The starting design is an antibody Fv that sits with its heavy-chain loops against the C-terminal stretch and neighbouring helices of a bacterial HTH cro/C1-type domain-containing protein. Every statement about binding here is inferred from predicted structures, and nothing has been measured.

Target sequence: MGSVLGFPGIDPMDAVVGARIRRWRDQRGVTFDDLAAAIDLTPEALRRVEAGREHLDSAQLDAATRALRLPVWALVSDAPAY

Starting design: VH: QVQLVQSGAEVKKPGASVKVSCKASGYTFTNYTLSWVRQAPGQGLEWMGVILIRFKNKYAQKLQGRVTMTTDTSTSTAYMELRSLRSDDTAVYYCARNNEYGMDVWGQGTTVTVSS VL: DIQMTQSPSSLSASVGDRVTITCRASEDISTLASWYQQKPGKAPKLLIYANDNLETGVPSRFSGSGSGTDFTLTISSLQPEDFATYYCQQLDGPETFGQGTKLEIK

Predicted structure:
């Protein structure tokens, strides 16, 4: 068996999206509760999303990018090289 | 070397459809979204839409209903199909890879000419 | 839709001049602006992302500044190879470009 994030059934895209939401939430200074409200999720559901354990649908992705003031693709595309 | 290579020039009649391909190499195709941008002769850049991988694509409102963007991940190729062509669809069509902030790699462009 | 208005639409300048191109968004887009250079017959090239970050390989004479609604691309000392059209792009969906600024070198 893999790690917690490597268990069967973890979608690699969900892991990546979740990690990017967490990083941008920190960088934008948006509180956990405010982001959850903006994308119509409970705090518990957002915790699962950020951990890569719950899938966002396209409407929730849109809401997240607007709440975090990101380009529409930013939660899906990789970061620029530094 | 990160590269996007597009299909060749097309000449079409009004009412027809065109499908432009964009083959990616030098990076993990499914880690980046991809936009299509067009430029009519002597005009500026017009964003057409973005392929969001496992999420629903987004299209410019002006093109809704006429454009479809798809991918074939086995060949790392993106496609843009524009239907019901009109003369004002004559343009160079670009694919461009998005990083988090902008379109950092562009294809060479595909000229599509729509004439009677 | 957020409109991006570039100013000026064209300008002529001499080698060595400092050139400033501005872009105004119809709404506050924070720092979500990017700048592109396009030479005749070529695809656009990303110069500046997230308002003021220089893309890899872009000469340091290019810089970006601004936030909110007003954004500026500056070329500190114009070179002959900078003859091109410059576009700003807003990235706070839907993604739109400014109409372009044609820079002619004299």
């Amino acid at each position: 068996m893999g790690s917690v994030l490597g268990f069967p059934g973890i979608d690699p895209m969900d892991a990546v999206v979740g990690a990017r939401i967490r990083r941008w939430r920190d960088q934008r200074g948006v509180t956990f509760d405010d982001l959850a409200a903006a994308i119509d999720l409970t705090p518990e559901a957002l915790r699962r999303v950020e951990a890569g354990r719950e899938h966002l649908d396209s409407a929730q992705l849109d809401a997240a990018t607007r709440a975090l003031r990101l380009p529409v693709w930013a939660l899906v595309s990789d970061a620029p090289a530094y | 070397q990160v590269q996007l290579v597009q299909s060749g020039a097309e000449v079409k009649k009004p009412g027809a459809s065109v499908k432009v391909s964009c083959k990616a190499s030098g990076y993990t195709f499914t880690n980046y979204t991809l936009s299509w941008v067009r430029q009519a002769p002597g005009q500026g850049l017009e964003w057409m839409g973005v392929i969001l991988i496992r999420f629903k694509n987004k299209y410019a409102q002006k093109l809704q209903g006429r454009v479809t963007m798809t991918t074939d991940t086995s060949t790392s190729t993106a496609y843009m199909e524009l239907r019901s062509l009109r003369s004002d669809d004559t343009a160079v069509y670009y694919c461009a890879r998005n990083n988090e902030y902008g379109m950092d790699v562009w294809g060479q462009g595909t000229t599509v000419t729509v004439s009677s | 839709d957020i409109q991006m208005t570039q100013s000026p639409s064209s300008l002529s300048a001499s080698v060595g001049d400092r050139v400033t191109i501005t872009c105004r968004a119809s709404e506050d887009i924070s720092t979500l602006a990017s700048w592109y250079q396009q030479k005749p017959g070529k695809a656009p090239k990303l110069l500046i992302y997230a308002n003021d970050n220089l893309e890899t390989g872009v000469p340091s004479r290019f810089s970006g500044s601004g936030s909110g609604t007003d954004f500026t691309l500056t070329i500190s000392s114009l070179q002959p190879e900078d003859f091109a059209t410059y576009y700003c792009q807003q990235l706070d969906g839907p993604e739109t470009f400014g109409q372009g600024t044609k820079l002619e070198i004299k």

Binder residues carry H: or L: for the heavy or light chain, and unprefixed residues belong to the target. Numbering is sequential along each chain.

CDR-H1 lies along Ser77 and Asp78. CDR-H2 covers a hydrophobic patch that includes Leu61 and Val76, with salt bridges to Asp11 and Asp62 on either side. CDR-H3 reaches Arg23, Trp24 and Trp73, and the light chain meets the loop from Arg69 to Trp73.

The first variant, H:Asn98Ala in CDR-H3, is predicted to bind more tightly. Alanine keeps the asparagine's contact with Trp73 and its backbone hydrogen bond to Ser77, so the amide appears dispensable. CDR-H1 adjusts as well: H:Asn31 trades a hydrogen bond to Asp78 for a backbone pairing with Ala79, and H:Thr30 meets Tyr82. The smaller side chain may let the target's tail settle closer. This becomes the best design so far.

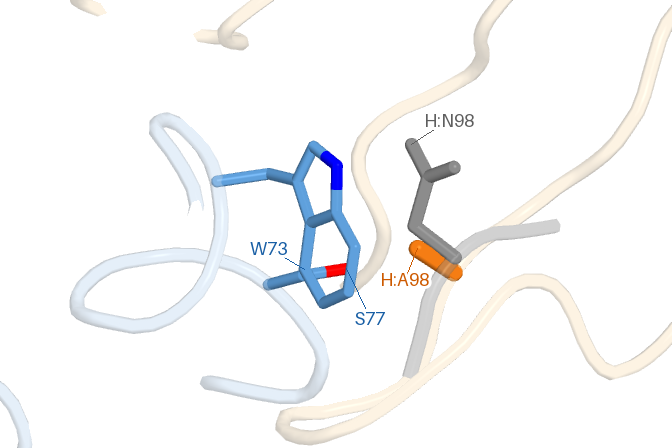
H:Asn98Ala beside Trp73 and Ser77, with the old side chain in gray, the new one in orange and target residues in blue. Only one of the repeated predictions is pictured each time, with dashes for its possible hydrogen bonds; only those that persist from model to model count as bonds in the text.

With H:Ile53Pro in CDR-H2, predicted affinity is far lower. Isoleucine rests against Tyr82, whereas proline only grazes Val76, and the new CDR-H1 contacts with Ala79 and Tyr82 disappear. In this setting, proline seems to weaken the hold on the tail.

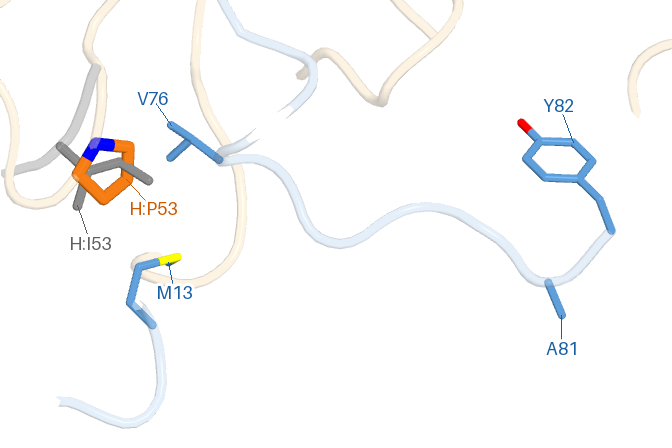
H:Ile53Pro with Met13, Val76, Ala81 and Tyr82.

L:Asp92Val in CDR-L3 underperforms badly in silico. Aspartate lies against Arg69, while valine merely brushes Arg69, Leu70 and Pro71. Removing a negative charge beside an arginine is a plausible cost, and H:Arg54 also loses Ala81 across the interface.

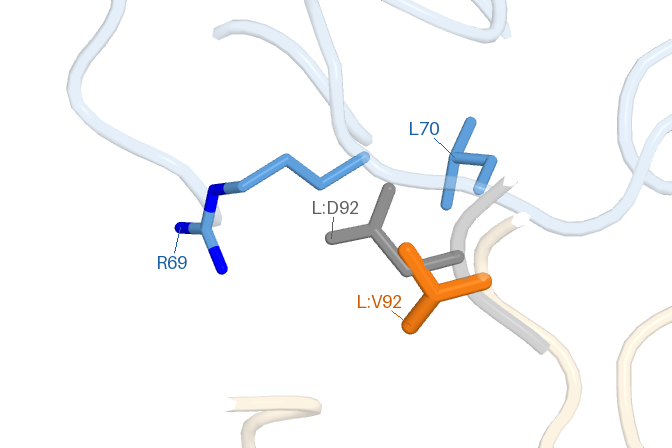
L:Asp92Val with Arg69 and Leu70.

H:Ile53Trp/H:Arg54Ser/H:Phe55Val is predicted to be severely damaging, and the complex cannot be placed reliably. The original residues touch Tyr82, form salt bridges to Asp11 and Asp14, and cover the Leu61 and Val76 patch, respectively. Bulk, charge and aromatic surface all change together, so no single substitution can be blamed.

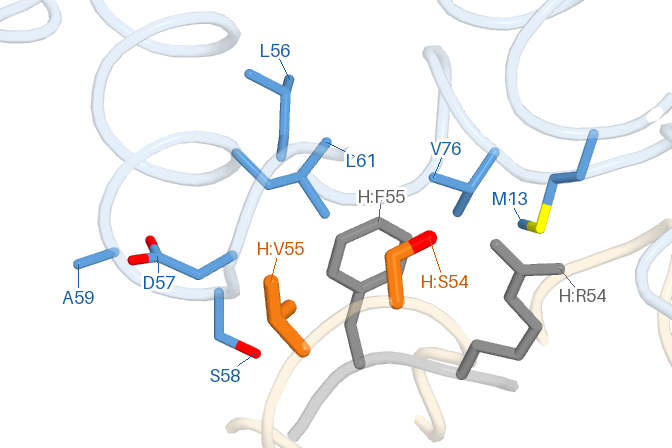
H:Arg54Ser and H:Phe55Val laid onto the earlier design's pose, with Met13, Leu56, Leu61, Val76 and neighbours.

H:Phe55Arg is predicted to bind far more weakly, again without a dependable pose. The phenyl ring lies across Leu56, Asp57, Ser58, Leu61 and Val76. Despite the nearby aspartate, a flexible, charged side chain is probably a poor cover for this largely nonpolar surface.

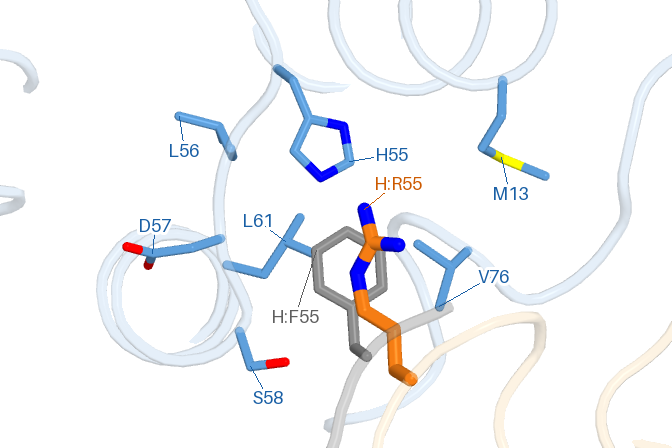
H:Phe55Arg with Leu56, Asp57, Ser58, Leu61, Val76 and neighbours.

Predicted affinity falls sharply for H:Glu100Asn/H:Tyr101Glu/L:Leu32Ile. H:Glu100 forms salt bridges with Arg20 and Arg23 and a hydrogen bond with Trp24, whereas asparagine only contacts Ala74 and Ala79. At H:101, glutamate leaves Trp24 for Pro80 and a hydrogen bond to Tyr82. L:Ile32 touches Trp24 but gives up leucine's contacts with Arg28 and Arg69 to Pro71. The lost salt bridges are a likely cost, though they are not tested separately.

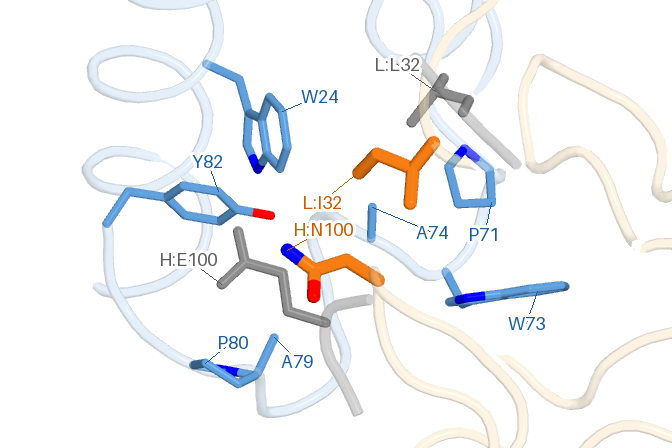
H:Glu100Asn and L:Leu32Ile with Trp24, Pro71, Ala74, Ala79 and neighbours.

H:Arg54Glu is predicted to be highly damaging and yields no trustworthy pose. Arginine pairs with Asp11 and Asp14, lies against Met13 and Tyr82, and hydrogen-bonds to the Ala81 backbone. Glutamate would face those aspartates with a like charge, so repulsion is a reasonable explanation.

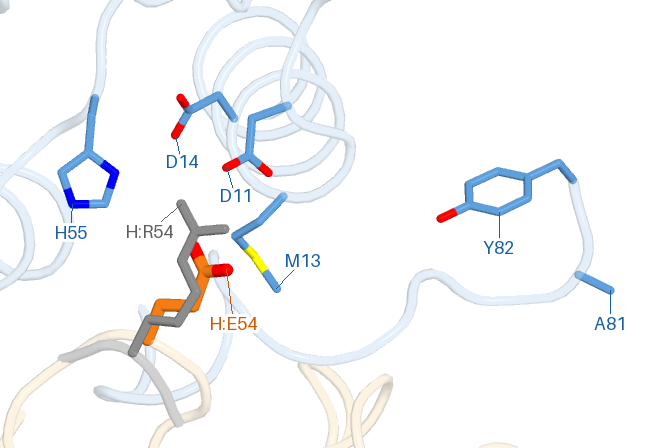
H:Arg54Glu with Asp11, Met13, Asp14, Ala81, Tyr82 and a neighbouring residue.

L:Asp92Trp falls far behind the best design so far in silico. The indole keeps contact with Arg69 and extends to Arg66 and Leu68, yet H:Thr30 loses Tyr82 and H:Arg54 loses Ala81. Both a modest and a large nonpolar side chain fare poorly here, suggesting that charge matters more than added surface.

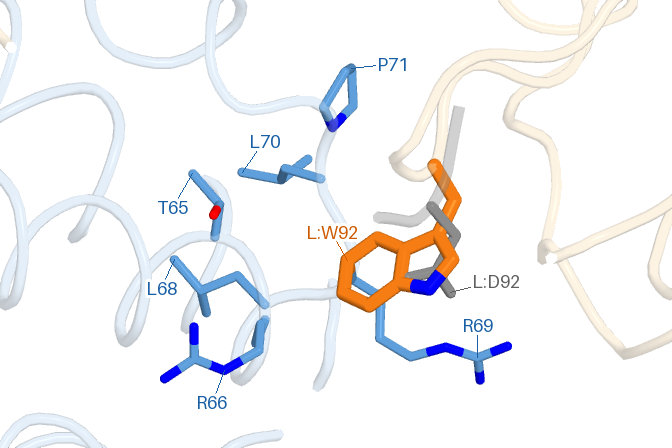
L:Asp92Trp with Arg66, Leu68, Arg69 and neighbours.

For L:Glu95Leu, also in CDR-L3, predicted binding is much weaker. Glutamate touches Val72 and hydrogen-bonds to its backbone. Leucine contacts Trp73 instead and cannot form that bond, which may leave a backbone group without a partner. CDR-H1 also loses its contacts with Ala79 and Tyr82.

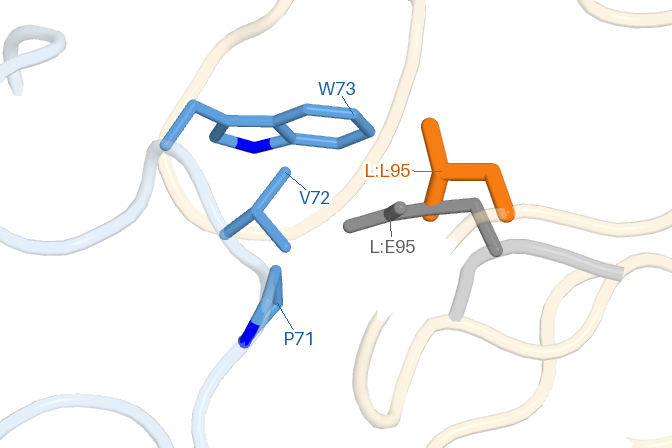
L:Glu95Leu with Pro71, Val72 and Trp73.

H:Ile53Pro/H:Gly102Ser/L:Ser30Asn outperforms the best design so far in silico. Proline gives up Tyr82 and only skims Met13, and H:Ser102, like the glycine before it, scarcely reaches Trp73. L:Asn30 makes a backbone hydrogen bond with Arg28, which serine only brushed. Further backbone hydrogen bonds join H:Tyr101 to Trp73 and L:Ile29 to Arg69, while H:Leu52 loosens and H:Arg54 loses its salt bridge to Asp14.

Since H:Ile53Pro alone is predicted to be damaging, its effect appears to depend on its companions, although none can be credited individually. All three substitutions are carried forward.

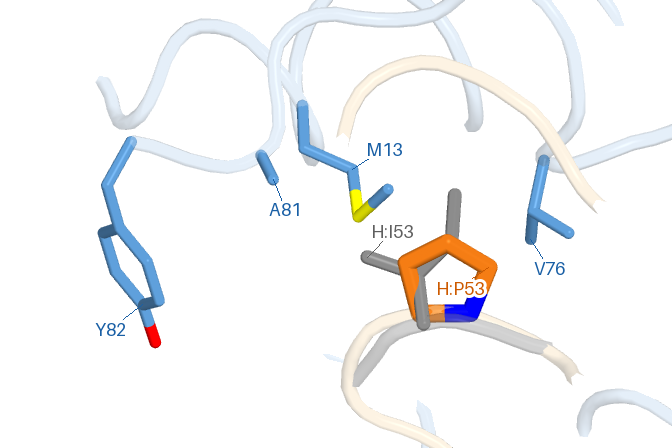
H:Ile53Pro with Met13, Val76, Ala81 and Tyr82.

H:Phe55Leu is predicted to bind much more weakly than this new best design. Leucine retains Ser58, Leu61 and Val76 but misses Asp57. H:Lys56 loses its close fit with Ser58, and backbone hydrogen bonds from H:Asn99 to Trp73 and from L:Ile29 to Arg69 vanish. Hydrophobicity alone seems insufficient without the ring's breadth.

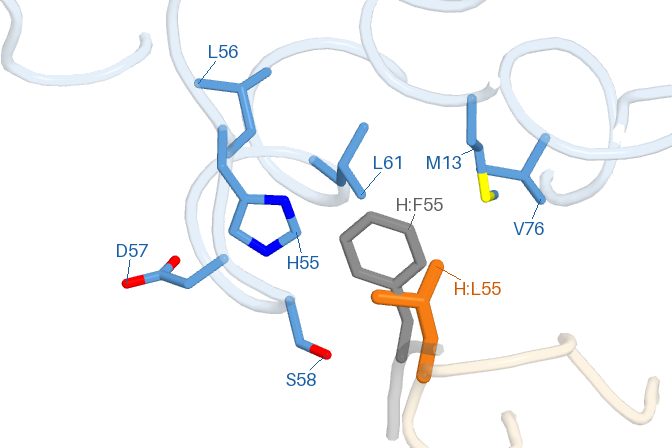
H:Phe55Leu with Asp57, Ser58, Leu61, Val76 and neighbours.

H:Asn31Asp/L:Asn30Tyr/L:Leu32Ile is predicted to be tolerated, with about the same affinity. H:Asp31 preserves the backbone pairing with Asp78 and Ala79 and the hydrogen bond to Ala81. L:Tyr30 keeps the backbone bond with Arg28, and L:Ile32 still meets Trp24. Reliance on backbone contacts may explain the latitude, although H:Tyr101 and L:Ile29 lose their hydrogen bonds. The substitutions are not retained.

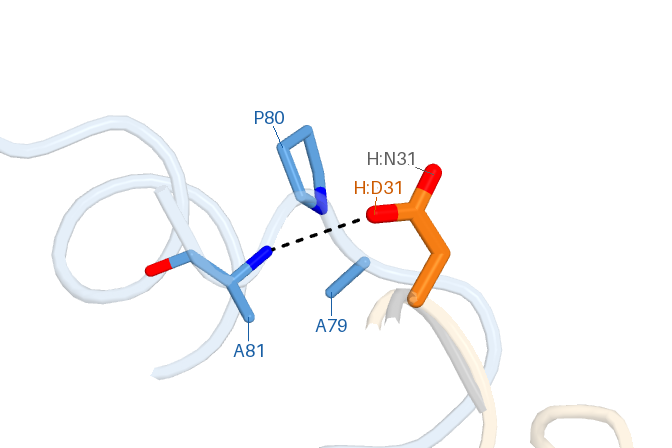
H:Asn31Asp with Ala79, Pro80 and Ala81.

Predicted affinity is lower with H:Phe55Tyr/H:Lys56Asn/L:Asn30Tyr. Tyrosine keeps the phenylalanine's contacts and adds His55, and H:Asn56 holds Ser58 as lysine does. This time, however, L:Tyr30 lacks the hydrogen bond to Arg28, while H:Asn31 loses Ala79 and H:Tyr32 loses its hydrogen bond to Asp78. The decline is milder than with leucine at H:55, consistent with a preference for a ring, but its cause cannot be isolated.

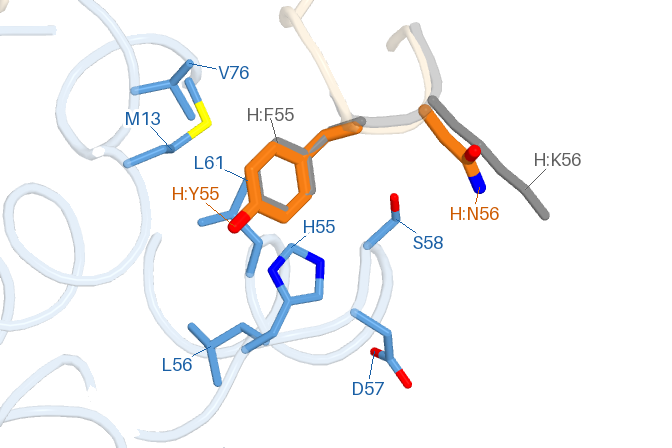
H:Phe55Tyr and H:Lys56Asn with His55, Asp57, Ser58, Leu61, Val76 and neighbours.

H:Asn31Ser/H:Leu52Lys/H:Lys58His underperforms heavily in silico, leaving the binding mode unresolved. H:Asn31 holds the tail, H:Leu52 sits loosely by Leu61, Val72, Trp73 and Val76, and H:Lys58 pairs with Asp62. Putting a charge among nonpolar residues and replacing a salt-bridging lysine with mostly neutral histidine could each contribute.

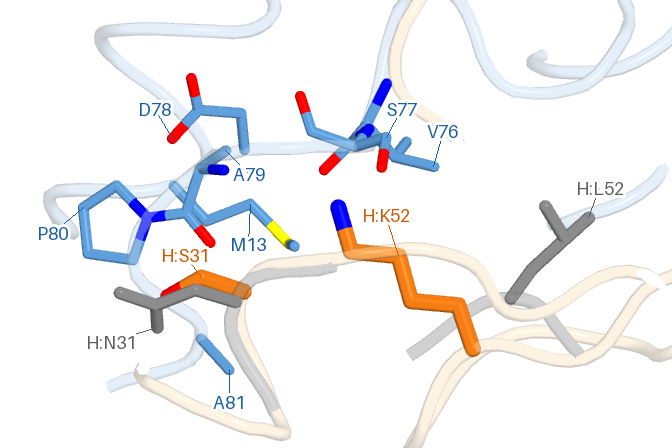
H:Asn31Ser and H:Leu52Lys laid onto the earlier design's pose, with Val76, Asp78, Ala79, Ala81 and neighbours.

H:Phe55Ile is predicted to be strongly damaging. Isoleucine keeps Ser58 and Leu61 but loses Asp57 and Val76. Renewed contacts from H:Leu52 to Val72 and Trp73, and a restored salt bridge from H:Arg54 to Asp14, do not compensate. As with leucine, a branched aliphatic side chain appears unable to stand in for the flat ring.

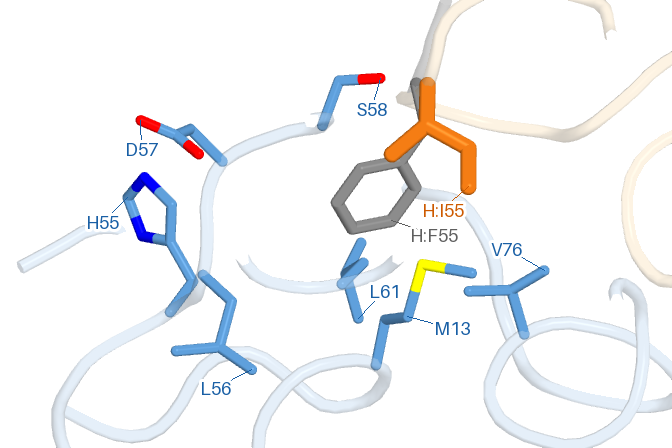
H:Phe55Ile with Asp57, Ser58, Leu61, Val76 and neighbours.

The best design overall carries H:Ile53Pro/H:Asn98Ala/H:Gly102Ser/L:Ser30Asn. Its interface is modelled with confidence, and it is predicted to bind far more tightly than the starting design.

Final design: VH: QVQLVQSGAEVKKPGASVKVSCKASGYTFTNYTLSWVRQAPGQGLEWMGVILPRFKNKYAQKLQGRVTMTTDTSTSTAYMELRSLRSDDTAVYYCARANEYSMDVWGQGTTVTVSS VL: DIQMTQSPSSLSASVGDRVTITCRASEDINTLASWYQQKPGKAPKLLIYANDNLETGVPSRFSGSGSGTDFTLTISSLQPEDFATYYCQQLDGPETFGQGTKLEIK

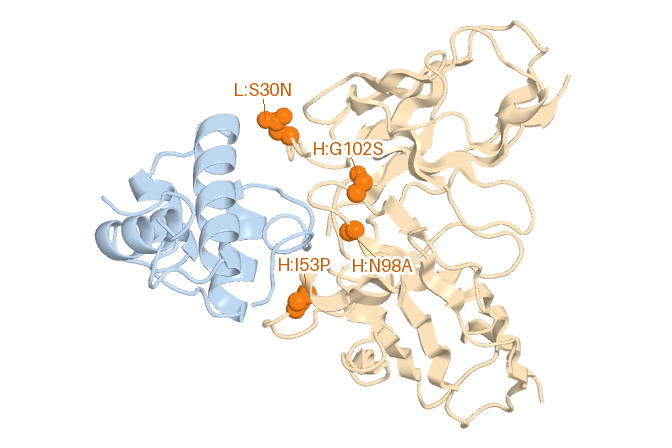
The whole final complex, with the target in pale blue, the binder in pale orange and side chains that differ from the start as orange spheres.

Against this target, the predictions favor an aromatic ring at H:55, with phenylalanine the best of those tried, covering Leu61 and Val76. They favor complementary charges around it and in CDR-H3: H:Arg54 facing Asp11 and, on evidence from combined substitutions, H:Lys58 facing Asp62 and H:Glu100 facing Arg20 and Arg23. A small alanine suits H:98 beside Trp73, and H:Tyr101 and an aliphatic residue at L:32 meet Trp24. Backbone hydrogen bonds to Arg28, Arg69, Trp73 and the stretch from Ser77 to Ala79 complete the interface, with some apparent side-chain freedom at H:31 and L:30.

The predictions disfavor aliphatic or basic replacements at H:55, charge reversal at H:54, and proline at H:53 without its accompanying substitutions. They also favor keeping L:Asp92 and L:Glu95 acidic rather than nonpolar, although both were tested on an earlier design and neither is a prominent contact in the final one.